Side-chain substitutions in a nanobody designed against TsaE

The starting design was a 124-residue nanobody (VHH) lying with its CDR loops and part of its framework against a helix and neighbouring strands of its target, the tRNA threonylcarbamoyladenosine biosynthesis protein TsaE from Candidatus Azambacteria. All structures and binding outcomes here were computed, and none was measured.

Target sequence: MNIIVTKSAEETKIVAKLFAEMLAQEMTAQGAVVVALDGALGAGKTTFAQGFAEGLGVKEKVKSPTFVLMHKHVLKGTSKKSQVKKYKYFYHADCYRLESEKDVSAIGLDEVMQDPENIVLVEWARRIKKAMPKDTIRVKFSYINGQTRKINFN

Starting nanobody: QVQLVESGGGLVQAGGSLRLSCAASGRNVGDMQFGWFRQAPGKEREFVAAISASGDSTYYADSVKGRFTISRDNAKNTVYLQMNSLKPEDTAVYYCAAWQSTREHNVRIVHTYWGQGTQVTVSS

Predicted complex (target, then binder):
């Protein structure tokens, strides 16, 4: 039911953008909105992250995730029709290089995930499984062939 | 609860046109974004087109750009897919879809809603 197939990087970005726009309109929970991207290398996680950031209004390019531990982006209000701003910051973390939950605290990711003003996107969340909030939204990526990807939302 | 009902499918010759409709009913449907997906026999659902809640942004799969147009009428809570220059490979069941996130018992729940689909058959 929650499985979508995309046939290009651009389609993956579109799906990600729509998903981010939907989440940004929601009520705050008792912590950040946390989204975990799971899947093998090359399965579309970084492409999704780029589209997701665009959906939140982030203008700057999202960099390659391999060597960036965590980026913070200030979320600006929407157009003149903007409503109550619900989230102030978007954090993009890539946990590929993290080895333990101690690394999570060292970069402040645990505090970031507790703050209801934040939307947090975590690549390679399996590296820090015990540190992830229980209400984390999980998006699973599978390579099918060529530019075709399967994206499973929950 | 949200319900989506597709209509407008049918048999059409290659090069022809069809307009699909998706009537949405339920809580907060005017604030939802909508998409069209299609499924050919033996294949997974693939993305076709999407429209933002405001209607200001539209998105298309590469295979349909320039031929299909998504639009919405928020007064009627209806989303449209105008399909022009139809090809046999456009033959599929077309589904309307929407996402909604709700808060239930202080837990965020993401709901995906699907219609039952409408058949589009493009003959050569």
């Amino acid at each position: 039911m929650n499985i979508i197939v995309t046939k290009s990087a651009e389609e993956t970005k579109i799906v990600a953008k729509l998903f981010a726009e939907m989440l940004a309109q929601e009520m705050t929970a008792q912590g950040a909105v946390v989204v975990a991207l799971d899947g093998a290398l090359g399965a579309g996680k970084t492409t999704f992250a780029q589209g997701f950031a665009e959906g939140l209004g982030v203008k700057e390019k999202v960099k390659s995730p391999t060597f960036v531990l965590m980026h913070k982006h200030v979320l600006k209000g929407t157009s003149k029709k903007s409503q109550v701003k619900k989230y102030k910051y978007f954090y993009h973390a890539d946990c590929y290089r993290l080895e333990s939950e101690k690394d999570v605290s060292a970069i402040g990711l645990d505090e970031v995930m507790q703050d209801p003003e934040n939307i947090v996107l975590v690549e390679w969340a399996r590296r820090i499984k015990k540190a992830m909030p229980k209400d984390t939204i999980r998006v699973k990526f599978s390579y099918i062939n060529g530019q075709t990807r399967k994206i499973n939302f929950n | 609860q949200v319900q989506l009902v597709e209509s407008g499918g049918g048999l059409v010759q290659a090069g022809g046109s069809l307009r699909l409709s998706c009537a949405a009913s339920g809580r907060n449907v005017g604030d939802m974004q909508f998409g069209w997906f299609r499924q050919a026999p033996g294949k997974e659902r693939e993305f076709v087109a999407a429209i933002s809640a405001s209607g200001d942004s539209t998105y298309y799969a590469d295979s349909v750009k320039g031929r299909f147009t998504i639009s919405r009428d928020n007064a009627k809570n209806t989303v449209y897919l105008q399909m022009n220059s139809l090809k046999p490979e456009d033959t599929a069941v077309y589904y309307c879809a929407a996402w909604q996130s709700t808060r239930e018992h202080n837990v965020r729940i993401v709901h995906t809603y699907w219609g039952q689909g409408t058949q589009v058959t493009v003959s050569s």

Numbering runs sequentially along each chain, without an antibody scheme, and every substitution is in the binder. The binder's Phe47, Tyr59, Gln33 and Trp99 together covered Ile14, Lys17, Leu18 and Met22 of the target helix. Further along CDR3, Arg108 and Val110 rested on target Ile137, while Thr112 and framework Trp114 hydrogen-bonded to the target's N-terminal residues.

Introduced into the binder, Gln33Pro+Ser101Leu gave an improved predicted affinity. In CDR1, proline kept glutamine's packing on target Leu18 and Met22 but gave up a hydrogen bond to the Leu18 backbone. In CDR3, serine had reached only target Glu26, whereas leucine also covered Met22 and Leu23. The added hydrophobic burial plausibly outweighed the lost polar contacts, which included framework hydrogen bonds, though neither substitution was tested alone. This became the best design so far.

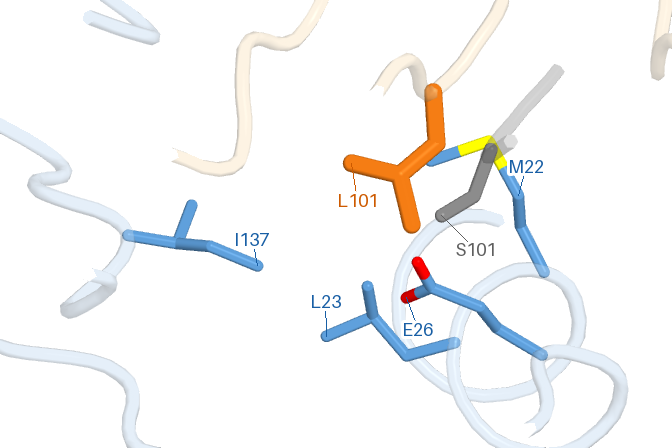
Ser101Leu beside target Met22, Leu23 and Glu26, with the old side chain gray, the new one orange and target residues blue. Here and below, any dashes link polar atoms that lie close in one sampled model; a bond that most other predictions lack is treated as absent in the text.

The Arg103Ile mutant was expected to bind about as well as the best design so far. This CDR3 arginine only grazed target Gln30 and Asp135, and isoleucine only grazed Glu26 and Met27, so apparently little was at stake. Arginine stayed.

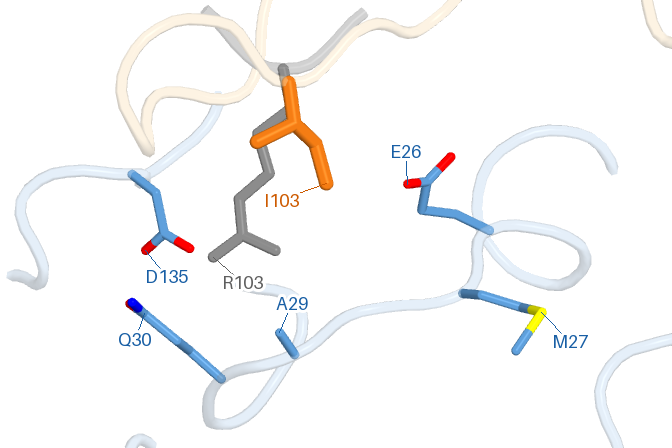
Arg103Ile with target Glu26, Met27, Gln30 and Asp135.

With Pro33Lys, predicted binding deteriorated sharply. Proline had sat on target Leu18 and Met22, but the lysine mutant could not be placed reliably on the target. A charge may be costly against that hydrophobic surface, although there were no dependable contacts to confirm this. It was dropped.

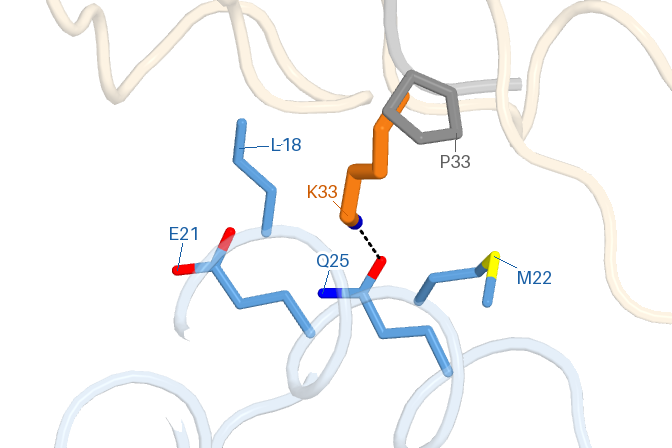
Pro33Lys near target Leu18, Glu21 and Met22.

Owing to Pro33Met+Trp99Tyr, the modelled complex weakened greatly. Both original residues had touched target Leu18 and Met22, with the CDR3 tryptophan also reaching Ile4. Again no trustworthy binding mode emerged, so the loss could not be traced to either substitution. Both were discarded.

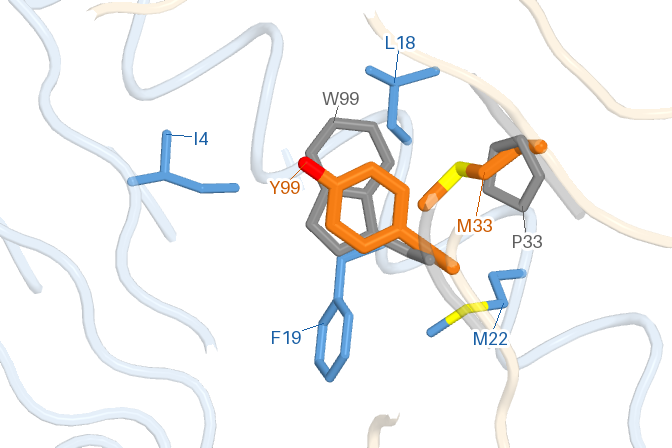
Trp99Tyr and Pro33Met with target Ile4, Leu18, Phe19 and Met22.

Ser52Asp+Leu101Ile+Arg103Gln+Asn106Gly was predicted to be neutral for binding. Isoleucine covered the same target Met22, Leu23 and Glu26 as leucine. Asp52 in CDR2 gained a salt bridge to target Lys81 but sat near the like-charged Glu21, effects that may have cancelled. Binder positions 103 and 106 remained marginal, and the set was not kept.

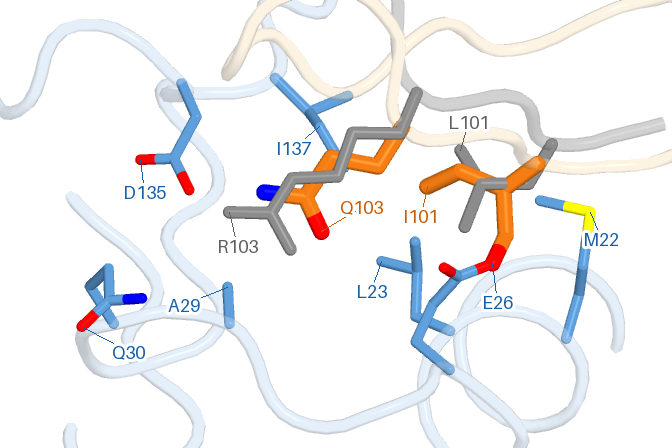
Leu101Ile and Arg103Gln among target Met22, Leu23, Glu26, Ala29 and Asp135.

Once Ser52Thr was introduced, the computed interaction persisted essentially unaltered. Both side chains merely brushed target Leu18 and Glu21, so the extra methyl group seemingly found little to bury. Serine was retained.

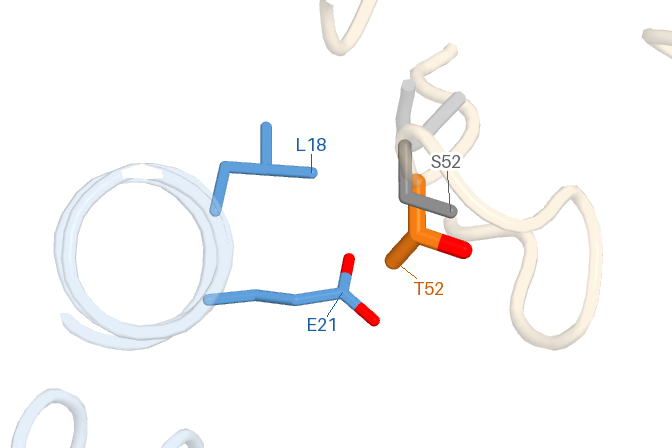
Ser52Thr next to target Leu18 and Glu21.

Pro33Arg+Ile51Asp severely compromised the predicted affinity. Arginine kept target Met22 and hydrogen-bonded to Gln25 but lost Leu18, which Ile51 had also skimmed. Asp51 found no stable partner. The nanobody shifted on the target, and its Phe37 left Ile4 for Glu11. Either new charge could have unsettled it, particularly as position 51 usually points into a nanobody's core. The pair was rejected.

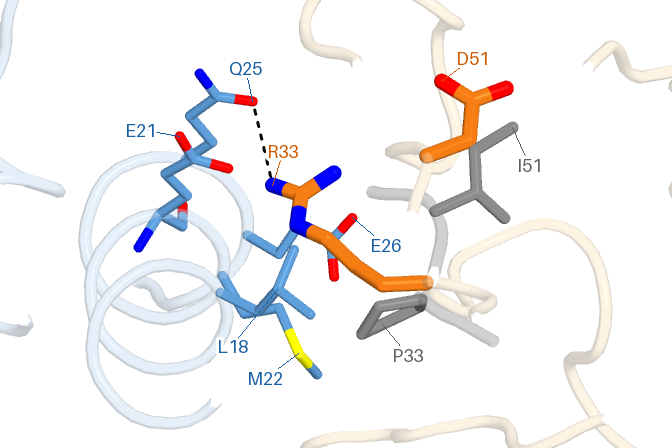
Pro33Arg and Ile51Asp with target Leu18, Met22 and Gln25.

The Trp99Leu mutant was expected to bind far more avidly than the best design so far. Tryptophan had lain across target Ile4, Leu18 and Met22. Leucine kept Met22 and instead reached Phe19 and Phe153, suggesting that a compact, branched side chain could settle into a hydrophobic recess that the broad indole had not entered. Elsewhere, binder Arg45 gained a backbone hydrogen bond to target Lys7. This single substitution was carried forward.

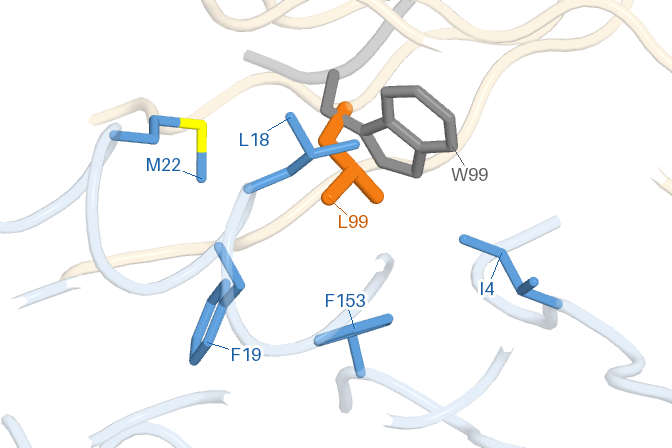
Trp99Leu among target Ile4, Leu18, Phe19, Met22 and Phe153.

With Ser52Asn+Arg103Ile+Val107Leu+Thr112Val, predicted binding improved. Val112 preserved threonine's backbone hydrogen bond to target Asn2 and its packing on Asn2 and Ile4, and added Phe153, a natural partner for a methyl replacing a hydroxyl. Leu107 lay against target Lys134 and Asp135, which valine had scarcely reached. Arg103 had by now formed a salt bridge to target Glu26 and a hydrogen bond to the Thr28 backbone, and isoleucine traded these for packing on Glu26 and Ala29. Asn52 stayed peripheral, and binder Leu99 lost touch with target Phe153. No single substitution could be credited, and all four entered the best design so far.

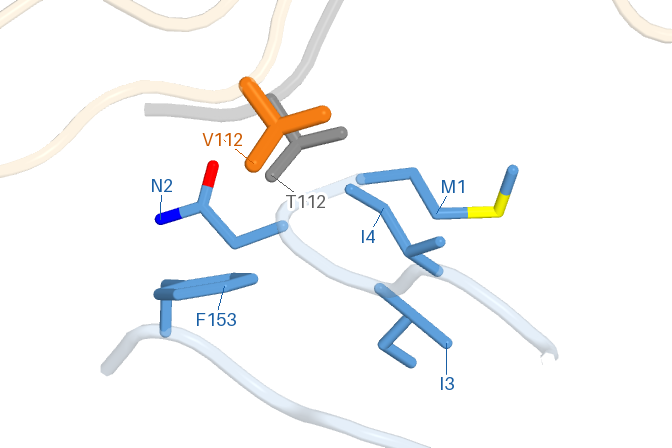
Thr112Val beside target Asn2, Ile4 and Phe153.

Owing to Asp31Thr+Pro33Val+Leu99Ser+Leu101Lys, the modelled complex weakened drastically. Ser99 lost target Phe19 and hardly reached Met22, while Val33 kept Met22 but lost Leu18. Lys101 held on to target Leu23 and hydrogen-bonded to its backbone, yet gave up Met22 and Glu26. Position 31 mattered little to the contacts before or after. Stripping so much hydrophobic cover from the helix probably explained the loss, and none of these was kept.

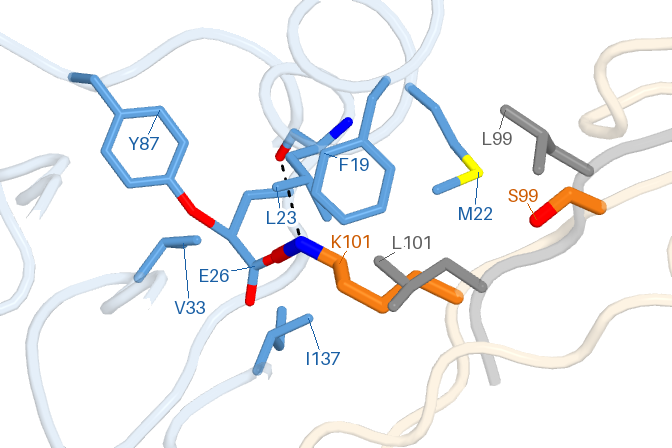
Leu101Lys and Leu99Ser with target Phe19, Met22, Leu23 and Glu26.

Leu107Val+Arg108Gln was predicted to be detrimental to binding. Arg108 had made a salt bridge to target Asp135 and hydrogen bonds to Tyr87 and the Gly31 and Ala32 backbones, despite the like charge of nearby Lys86. Glutamine, shorter and neutral, only packed on Met27 and Ile137. Val107 also let go of target Lys134 and Asp135, so both substitutions may have contributed. They were set aside.

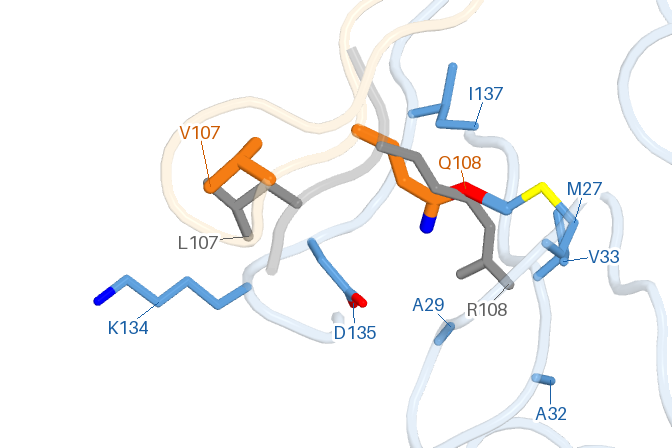
Arg108Gln and Leu107Val near target Met27, Ala32, Lys134, Asp135 and Ile137.

Once Tyr59Trp was introduced, the computed interaction stayed about the same. Either CDR2 ring lay over target Ile14, Lys17 and Leu18, suggesting that tyrosine already covered the useful surface. Tyrosine remained.

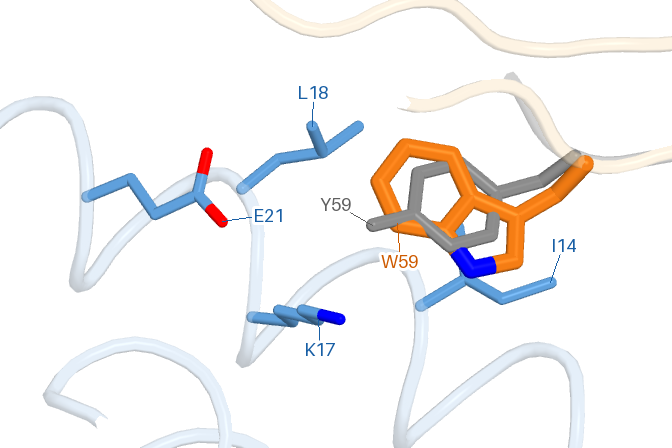
Tyr59Trp over target Ile14, Lys17 and Leu18.

Introduced into the binder, Val112His gave a much poorer predicted affinity. Histidine retained the contacts with target Asn2 and Ile4 but lost Phe153. Binder Leu99 also lost target Phe19, and Arg108 lost hydrogen bonds to Tyr87 and Asp135. A bulkier polar ring, where threonine and valine had both fitted, seemed to disturb much of CDR3. Valine stayed.

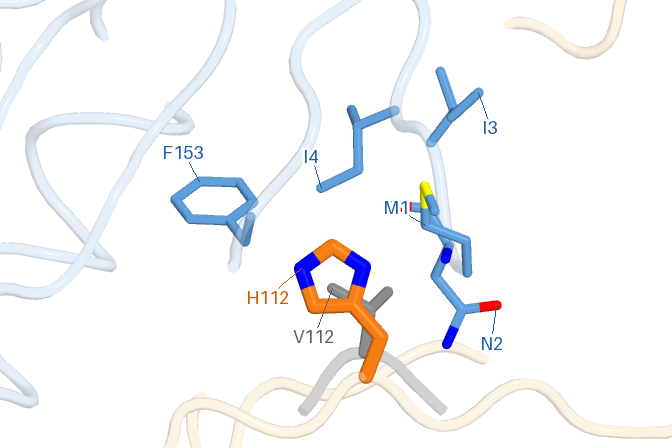
Val112His beside target Asn2, Ile4 and Phe153.

The Ile103Lys+Val110Tyr mutant was expected to bind far less avidly than the best design so far. Val110 had nestled among target Phe19, Ile137 and Phe153, whereas tyrosine kept only Phe19 of these and turned toward Met22 and Leu23. Lys103 gave up target Glu26 and Ala29, and binder Arg108 loosened its hold on Asp135. Since position 103 had earlier tolerated several residues, an oversized tyrosine was the likelier cause, though it was not isolated. Neither was adopted.

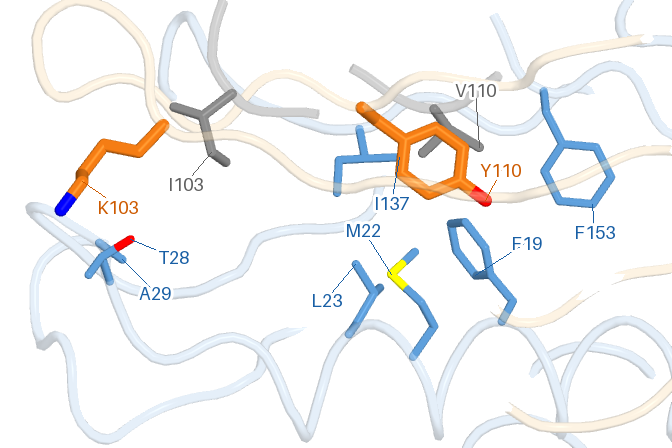
Val110Tyr and Ile103Lys with target Phe19, Met22, Ala29, Ile137 and Phe153.

With Tyr59Ser+Asn106Ala+Arg108Leu+His111Gln, predicted binding deteriorated steeply. Ser59 retained target Ile14 but uncovered Lys17 and Leu18. Leu108 touched only target Ile137 and could not reproduce arginine's polar network. Binder positions 106 and 111 were fringe contacts throughout, so the losses at 59 and 108 probably dominated. This mutant was discarded too.

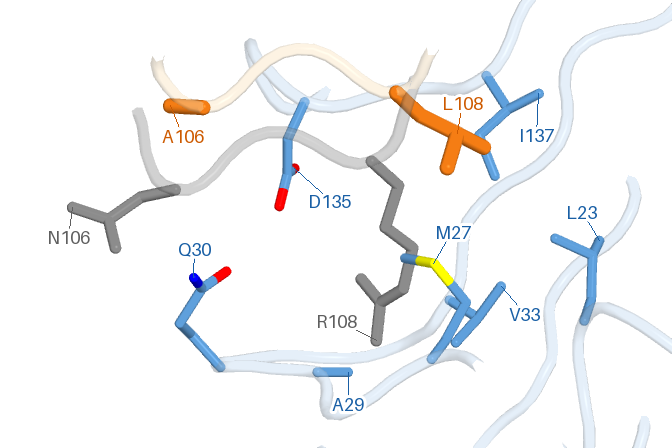
Arg108Leu and Asn106Ala near target Ala29, Val33, Asp135 and Ile137.

The best design overall carried Gln33Pro+Ser52Asn+Trp99Leu+Ser101Leu+Arg103Ile+Val107Leu+Thr112Val. It had a confidently modelled interface and was predicted to bind far better than the start.

Final nanobody: QVQLVESGGGLVQAGGSLRLSCAASGRNVGDMPFGWFRQAPGKEREFVAAINASGDSTYYADSVKGRFTISRDNAKNTVYLQMNSLKPEDTAVYYCAALQLTIEHNLRIVHVYWGQGTQVTVSS

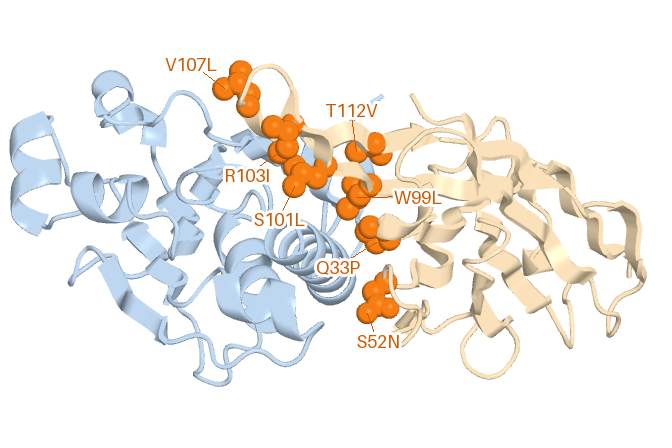
The final complex, with the target pale blue, the binder pale orange and side chains that differ from the start as orange spheres.

For this target, the predictions favored compact aliphatic side chains on the hydrophobic surface formed by its Ile4, Phe19, Met22, Leu23, Ile137 and Phe153. In the binder, that meant leucine at 99, the clearest single gain, leucine or isoleucine at 101, and valine at 110 and 112. They also favored proline at 33 against target Leu18 and Met22, an aromatic ring at 59 along the helix, and arginine at 108 to engage target Asp135, Tyr87 and nearby backbone. Binder positions 52, 103 and 106 looked more forgiving. The clearest things to avoid were lysine at 33, histidine at 112 and a return to tryptophan at 99. Combined mutants also argued, less directly, against polar residues at 99 and 101, a large ring at 110, shrinking Tyr59 or replacing Arg108.